# Side-chain requirements for a minibinder against an LprI-like domain

The site considered here poses a problem of mixed chemistry. Nonpolar side chains on the target's helices lie beside charged residues and loops rich in hydrogen-bonding groups, so a binder must cover greasy surface without stranding the polar atoms around it. The target is the lysozyme inhibitor LprI-like N-terminal domain-containing protein from Acinetobacter, and the binder is a helical protein of 89 residues. All structures and binding outcomes below come from computation, and none from experiment.

Target sequence: MVKNIRYLMAGILLVGSTLSYANMDKCIKLNSQTELNKCATQSLSIVEGQIGRVYQKYLKELNDREQNQLRESQRLWVQFKEKDCAFEASPVKGGSMHSYVLSACLIDRTEKRITELENMMNCSNGTEPSCL

Starting binder: SEMEEELKRFLEEVEEIFERADEILKTLKDPDLARRIRFFKRLVRKQIARLYEAYEESKTSEDGRELYEGYMRLIRFAMGDLIELLEAA

Folding the sequences together gives this model.
């Protein structure tokens, strides 16, 4: 009966304290599934605005050739995140958790992409020794 | 502590449902239903990690306590969907 408590605990050890789903935290405090799902989709809209601003800022730092490369990379990334999150959420499609799971996936991938773009911009400033 | 005992009882409830799911999976022939059941187990495990983070934060802040209670509700929502799948199996 209690053998799997250790398996539940093990899932925490690797990354629990360093990963934040801060954009979803306010949604978690809501009491109903409907309010939670609505909040999650609104939070997604906010994060999509954030990446749009970071992306435009980075474009301004690039020459024409590099801008074309970034536009193509970002276009493909948008297609990837949408298809990948739809696939990841497909087990709950048609259920009460679908909107939340889909939005959470998209928020998470978009936050990670924002970090990637910001790191690339910092490398363009020539201050990071670990840059490619 | 009282909150620690609450968390232990909650996790035992989750484990009981997971054991029911594992028994059903042993003989389940529907690959789509099996995929859905396994997905809900992973979803719940991911949220349990957040629950533990919120539990630790709850010791020193009201915000942490609100997150702790919120993650328990979210896990219960997911467990409700899982239970419906198990009953359909």
């Amino acid at each position: 009966m209690v053998k799997n408590i250790r398996y539940l605990m093990a899932g925490i050890l690797l990354v629990g304290s360093t990963l934040s789903y801060a954009n979803m935290d306010k949604c978690i405090k809501l009491n109903s599934q409907t309010e939670l799902n609505k909040c999650a989709t609104q939070s997604l809209s906010i994060v999509e605005g954030q990446i749009g601003r970071v992306y435009q800022k980075y474009l301004k730092e690039l020459n024409d050739r590099e801008q074309n490369q970034l536009r193509e990379s970002q276009r493909l990334w948008v297609q990837f995140k949408e298809k990948d999150c739809a696939f990841e959420a497909s087990p709950v499609k048609g259920g009460s958790m679908h909107s939340y799971v889909l939005s959470a996936c998209l928020i998470d991938r978009t936050e990670k992409r924002i970090t990637e773009l910001e790191n690339m911009m910092n490398c363009s400033n020539g201050t990071e020794p670990s840059c490619l | 502590s009282e909150m620690e005992e609450e968390l232990k009882r909650f996790l035992e409830e989750v484990e009981e449902i997971f054991e029911r799911a594992d028994e059903i999976l042993k003989t389940l022939k529907d690959p789509d239903l099996a995929r859905r059941i396994r997905f809900f187990k992973r979803l719940v495990r991911k949220q349990i990690a957040r629950l533990y983070e919120a539990y630790e934060e709850s010791k020193t802040s009201e915000d942490g306590r609100e997150l702790y209670e919120g993650y328990m509700r979210l896990i219960r929502f997911a467990m409700g969907d899982l239970i419906e799948l198990l009953e359909a199996a």

The binder faces the target mainly with its second and third helices. Each step mutates the current lead, initially this starting design, and is judged against it. Mutations always refer to the binder.

## Step 1: E19V, R36Y and R73H

In the binder, Glu19 grazes the target's N-terminus, Arg36 rests on target Pro91, and Arg73 hydrogen-bonds to target Asn31 and the Lys29 backbone. With E19V, R36Y and R73H, predicted affinity falls sharply, and the lead is unchanged. No reliable pose emerges. Histidine may be too short to reach arginine's partners, but its effect cannot be separated from the others.

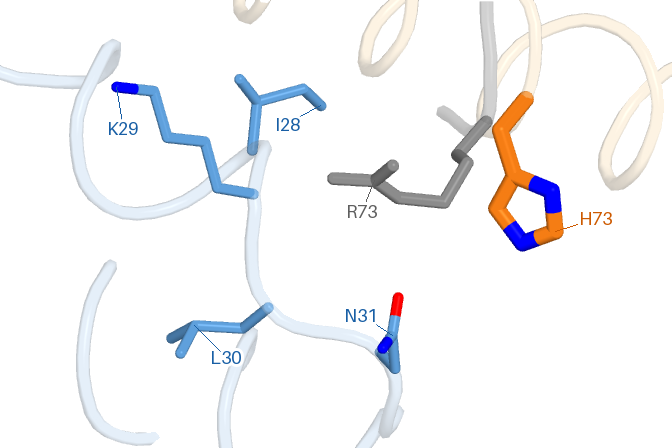
R73H beside target Ile28, Lys29, Leu30 and Asn31, with the old side chain gray, the new one orange and target residues blue. Only one of the repeated predictions is pictured each time, with dashes for its possible hydrogen bonds; the text counts only contacts that most of the models share.

## Step 2: L11F, R50Q and D63Y

Binder Leu11 has no lasting contact, Arg50 lies against target Tyr21, and Asp63 forms a salt bridge with target Lys29. For L11F, R50Q and D63Y, the computed call is worse binding, so the set is dropped. The complex cannot be modelled with confidence. Tyrosine cannot supply the negative charge that pairs with Lys29, which is one possible cause.

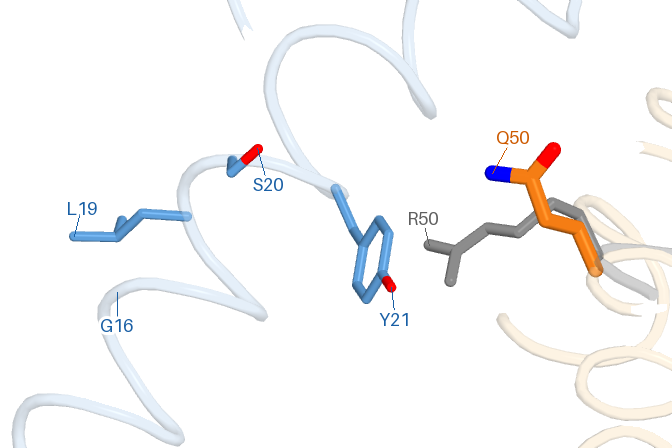
R50Q near target Gly16, Leu19, Ser20 and Tyr21.

## Step 3: F40V, R50I and E53N

Binder Phe40 touches target Val92, Arg50 meets target Tyr21, and Glu53 skims target Val15 and Gly16. F40V, R50I and E53N likely leave complex formation about unaffected in the model and are not retained. The binder shifts: Val40 only brushes Val92, Ile50 meets target Leu19, and Asn53 has no regular partner. New contacts between the first helix and the target's N-terminal segment may offset the losses.

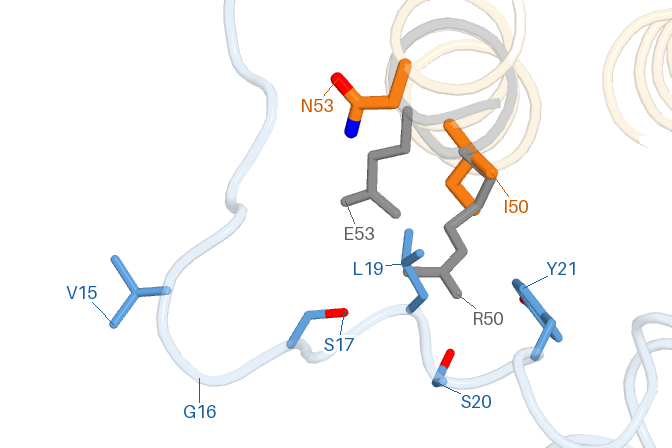
R50I and E53N with target Val15 to Ser17 and Leu19 to Tyr21.

## Step 4: L43F

Leu43, on the binder's second helix, touches target Val101. In silico, L43F should raise affinity for the target, and the variant becomes the current lead. The ring keeps Val101 and also reaches target Met97 and Tyr100. Fuller coverage of this hydrophobic patch probably outweighs the loss of the hydrogen bond from binder Arg73 to target Asn31.

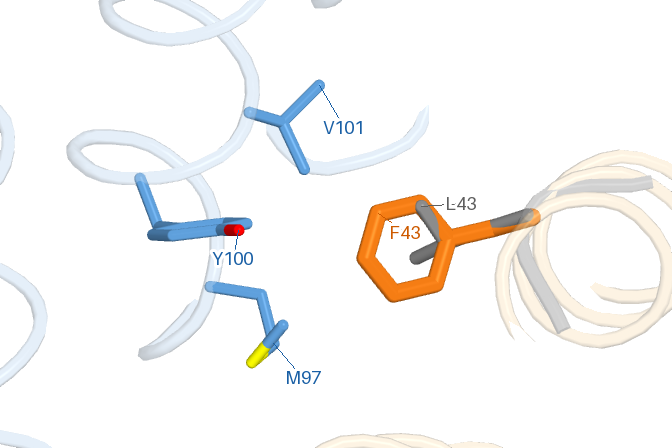
L43F with target Met97, Tyr100 and Val101.

## Step 5: F39Y, L74P and F77M

Binder Phe39 covers target Pro91, Val92 and Val101, while Leu74 touches target Tyr100 and Phe77 lies on target Ser32 and Gln33. In short, F39Y, L74P and F77M are predicted to bind much worse, and are discarded. No dependable pose is found. Proline, which lacks a backbone NH and disrupts helices, is a natural suspect, although the other two mutations may contribute.

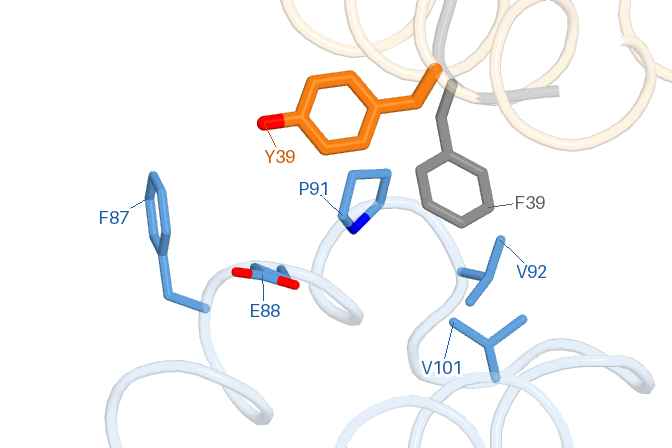
F39Y, overlaid on the earlier design's pose, with target Phe87, Glu88, Pro91, Val92 and Val101.

## Step 6: L74I

Leu74, on the binder's third helix, contacts target Tyr100. With L74I, modelled affinity falls, and leucine stays. Yet isoleucine adds target Ile28, Leu36 and Met97 to its neighbours, and binder Arg73 regains its bond to target Asn31. The contacts do not explain the decline, though a β-branched side chain may sit less comfortably in the helix.

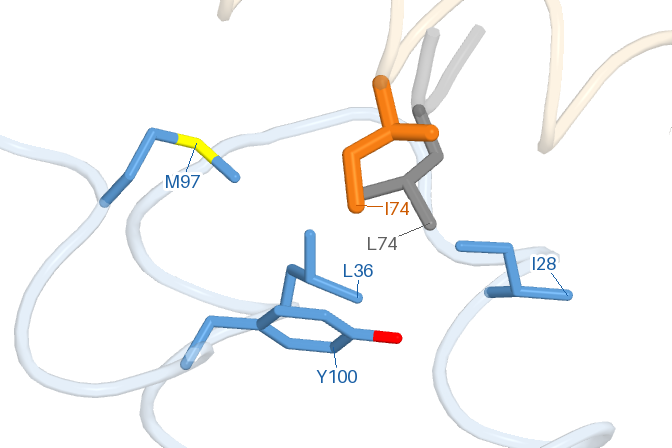
L74I with target Ile28, Leu36, Met97 and Tyr100.

## Step 7: L74F and F77W

Binder Leu74 rests on target Tyr100, and Phe77, one turn along, on target Ser32 and Gln33. The predicted call on L74F with F77W is far better binding, and both enter the lead.

Phe74 reaches target Ile28, Leu36, Met97 and Tyr100, as isoleucine did, so any advantage presumably lies in the ring's size and shape. Trp77 lies against target Gln33, Leu36, Ser96 and Met97 and hydrogen-bonds to Gln33 and Ser96. Its indole, a broad ring with a polar NH, seems suited to this border between greasy and polar surface. Binder Arg73 recovers its bond to target Asn31, while Glu66 loses its salt bridge to target Lys29. This step alone cannot divide the credit between the rings.

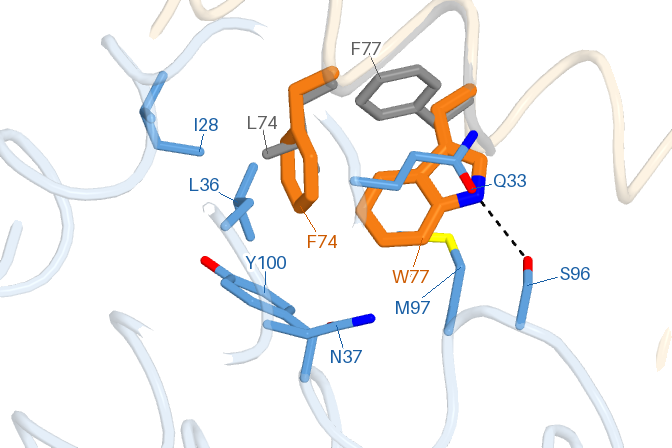
F77W and L74F, with the old binder overlaid on the new pose, among target Ile28, Gln33, Leu36, Asn37, Ser96, Met97 and Tyr100.

## Step 8: E15D, R50Y and R73Y

Binder Glu15 touches target Asn4, Arg50 bonds to the backbone of target Leu19, and Arg73 bonds to target Asn31 and the backbone of Lys29 and Leu30. E15D, R50Y and R73Y are expected to leave complex formation much as it was, and are set aside. Asp15 moves to target Met1 and Val2, and Tyr50 meets target Tyr21. Tyr73 lies along target Asn31, Ser32 and Leu36 and bonds to the Gln33 backbone, apparently trading one workable set of contacts for another.

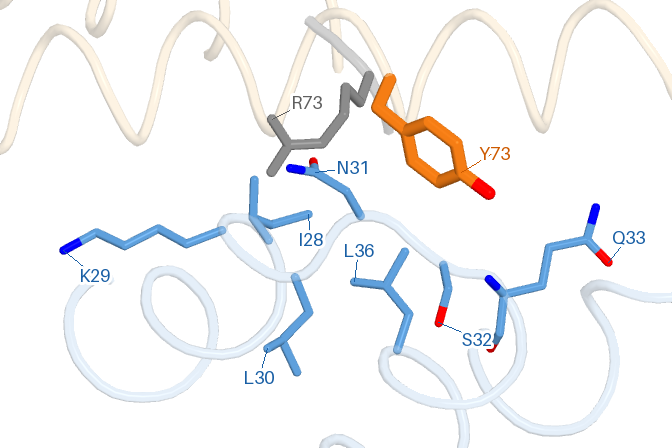
R73Y with target Ile28 through Gln33 and Leu36.

## Step 9: D81Y

Binder Asp81 hydrogen-bonds to target Ser96. In silico, D81Y should lower affinity, so it is not adopted. Tyrosine keeps the bond and adds contact with target Met97, but binder Trp77 loses both its bond and its packing with Ser96. The bulky newcomer probably crowds the tryptophan.

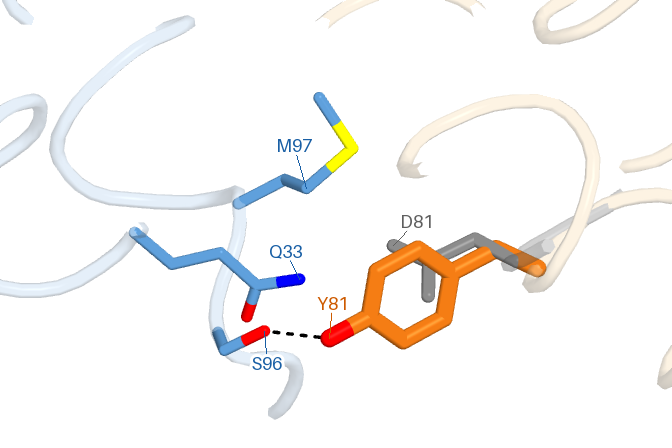
D81Y with target Gln33, Ser96 and Met97.

## Step 10: R35Q and Y71W

Binder Arg35 hydrogen-bonds to target Ser90, while Tyr71 bonds to target Asp25 and touches Ile28. For R35Q and Y71W the forecast is weaker binding, and the lead stands. Both hydrogen bonds disappear, although Trp71 keeps Ile28. As the pose moves, binder Phe39 leaves target Val92 and Val101, and Phe43 leaves target Met97. This loosening of the hydrophobic core may be the main cost.

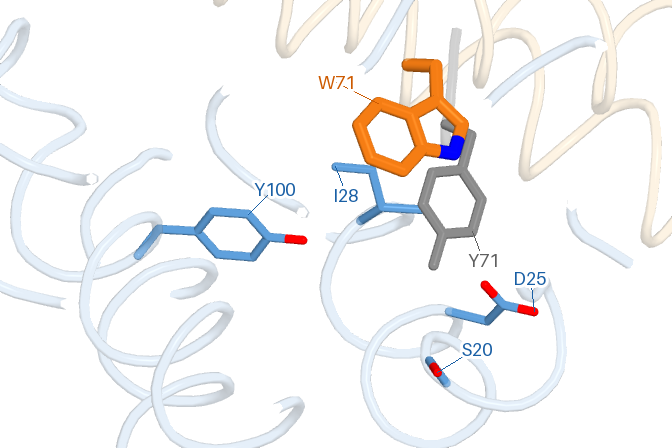
Y71W with target Ser20, Asp25, Ile28 and Tyr100.

## Step 11: R36K, I48L and Y71F

Binder Arg36 lies on target Pro91 and bonds to its backbone, Ile48 lacks a steady partner, and Tyr71 engages target Asp25 and Ile28. With R36K, I48L and Y71F, predicted affinity stays about where it was, and none is carried forward. Lys36 and Phe71 keep the packing without the hydrogen bonds, and Leu48 reaches target Ile12. Those bonds appear dispensable, though a new salt bridge from binder Arg50 to target Asp25 may be compensating.

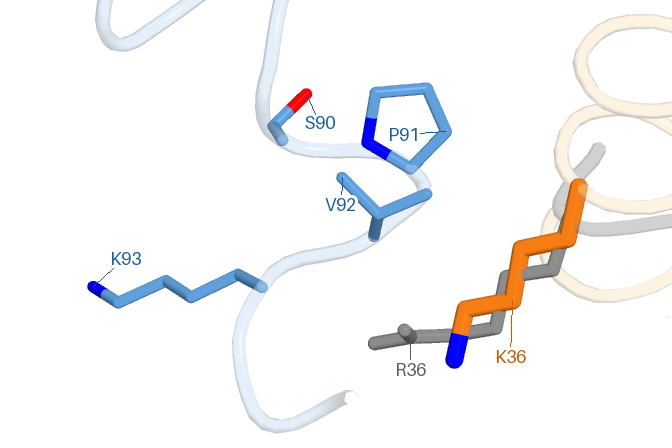
R36K with target Ser90, Pro91, Val92 and Lys93.

## Step 12: F39L, F43I and D63E

Binder Phe39 and Phe43 together cover target Pro91, Val92, Met97, Tyr100 and Val101, and Asp63 pairs with target Lys29. The model's call on F39L, F43I and D63E is worse binding, so the lead is kept. Glu63 preserves the salt bridge, but Leu39 holds only Pro91, and Ile43 slides toward Pro91 and Val92, leaving Tyr100 and Val101. In the shifted pose, binder Trp77 also loses target Leu36 and its bond to Gln33. The smaller side chains likely underfill the patch.

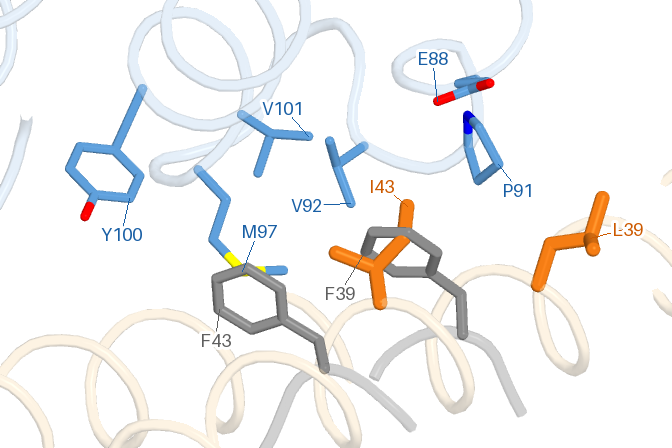
F43I and F39L with target Glu88, Pro91, Val92, Met97, Tyr100 and Val101.

## Step 13: W77Y

Binder Trp77 spans target Gln33, Leu36, Ser96 and Met97. In the model, W77Y strongly disfavors complex formation, and tryptophan remains. Tyrosine bonds to the backbone of target Asn31 and lies on Ser32 and Gln33, much where phenylalanine lay, without reaching Leu36, Ser96 or Met97. This isolated mutation suggests that a single ring cannot bridge the two sides of the site as indole does.

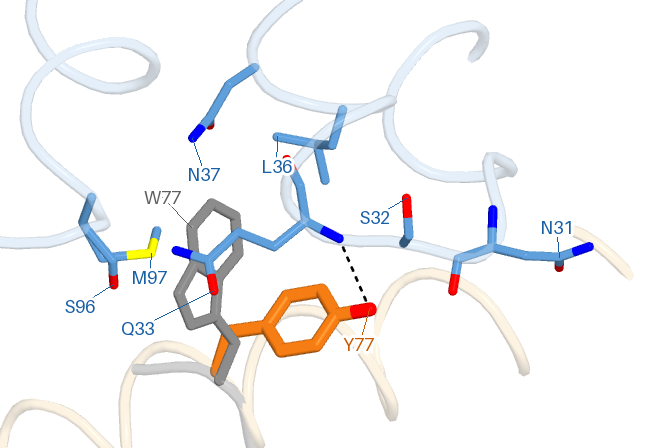
W77Y with target Asn31, Ser32, Gln33, Leu36, Asn37, Ser96 and Met97.

## Step 14: L11I, A49K and D81E

Binder Leu11 grazes target Leu8, Ala49 has no persistent contact, and Asp81 bonds to target Ser96. In silico, L11I, A49K and D81E should raise affinity, and all three join the lead. Ile11 and Lys49 make no steady contact, while Glu81 keeps Ser96 and adds target Met97. Unlike tyrosine, the slender glutamate leaves binder Trp77 on Ser96. That is a plausible source of the gain, but binder Arg50 also forms a salt bridge with target Asp25, and no mutation is isolated.

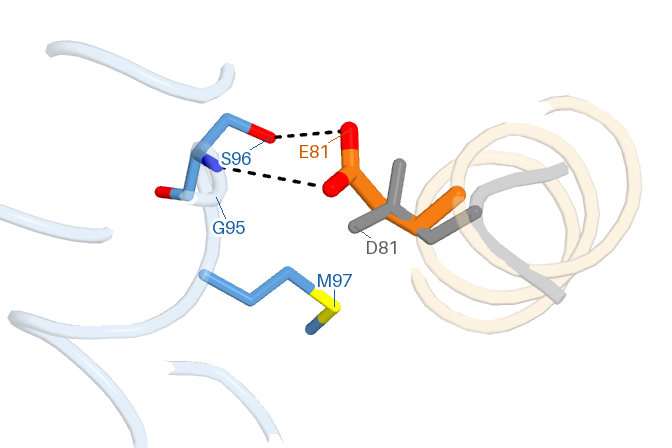
D81E with target Gly95, Ser96 and Met97.

## Step 15: F43G, E66Q and F74L

Binder Phe43 covers target Met97 and Val101, Glu66 brushes target Lys29, and Phe74 sits among target Ile28, Leu36, Met97 and Tyr100. The short version for F43G, E66Q and F74L is much weaker predicted binding, and they are rejected. Gln66 rests on Lys29, but Gly43 has no stable contact and Leu74 retains only Tyr100. The pose shifts and the salt bridge to target Asp25 breaks. Removing both rings probably hollows out the core.

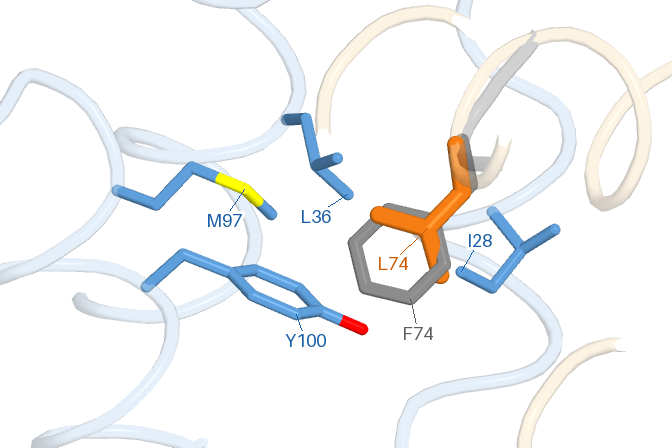
F74L, with the old binder overlaid on the new pose, beside target Ile28, Leu36, Met97 and Tyr100.

## Step 16: L67A, R73K and E81L

Binder Leu67 lies on target Asp25, Ile28 and Lys29, Arg73 bonds to target residues Lys29 through Asn31, and Glu81 engages target Ser96 and Met97. With L67A, R73K and E81L, expected affinity falls steeply, and the lead is unchanged. Ala67 retains only Asp25, Lys73 scarcely reaches Asn31, and Leu81 keeps Met97 but cannot bond to Ser96. The binder moves, and its Arg35 and Arg36 slip off target Pro91. Losses along the whole third helix probably add together.

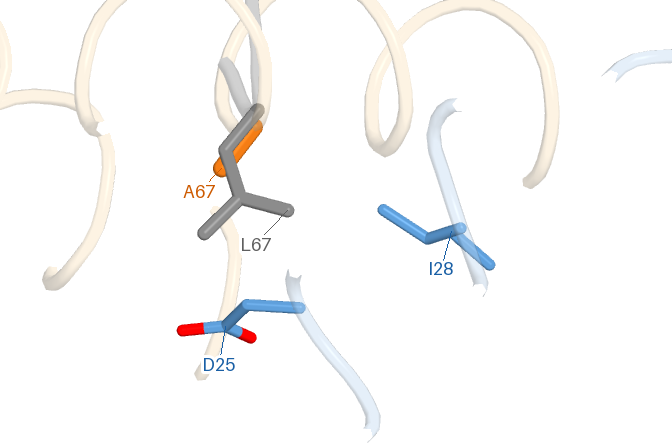
L67A, with the old binder overlaid on the new pose, beside target Asp25 and Ile28.

## The resulting design

The best design is the lead from step 14, carrying L11I, L43F, A49K, L74F, F77W and D81E. It has a confidently modelled interface and is predicted to bind far better than the starting design.

Final binder: SEMEEELKRFIEEVEEIFERADEILKTLKDPDLARRIRFFKRFVRKQIKRLYEAYEESKTSEDGRELYEGYMRFIRWAMGELIELLEAA

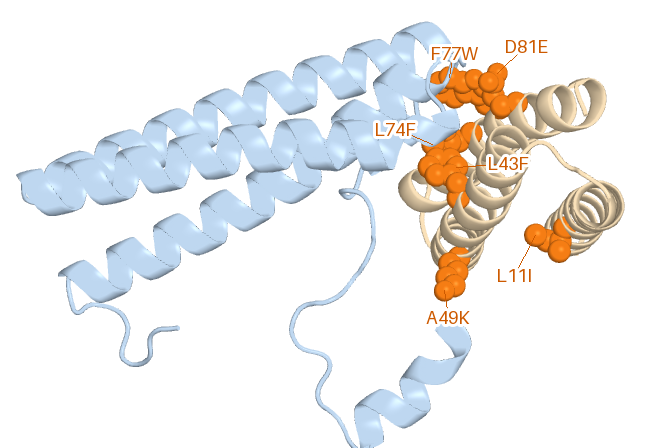
The final complex, with the target pale blue, the binder pale orange and the side chains that differ from the start as orange spheres.

## What the target asks of a binder

The predictions favor an aromatic core around target Met97. The clearest preferences are tryptophan at binder position 77, bridging target Gln33 and Ser96, and phenylalanine at 43, over target Met97 and Val101. Phenylalanine at 74, against target Ile28, Leu36 and Tyr100, and at 39, on target Pro91 and Val92, is supported only by combined mutations, as is leucine at 67.

At the rim, the favored design places an acid at 63 opposite target Lys29, glutamate at 81 beside target Ser96, and arginine at 35 near target Ser90. Arginine at 73 serves the target's Asn31 loop, although tyrosine is tolerated alongside other changes. Positions 36, 50 and 71 also accept some substitutions.

The predictions argue against shrinking the core rings, placing proline or isoleucine at 74, and crowding Trp77 with a ring at 81. Touching more of the target is not sufficient: a side chain seems to help when it fits the surface and leaves its neighbours' key contacts intact.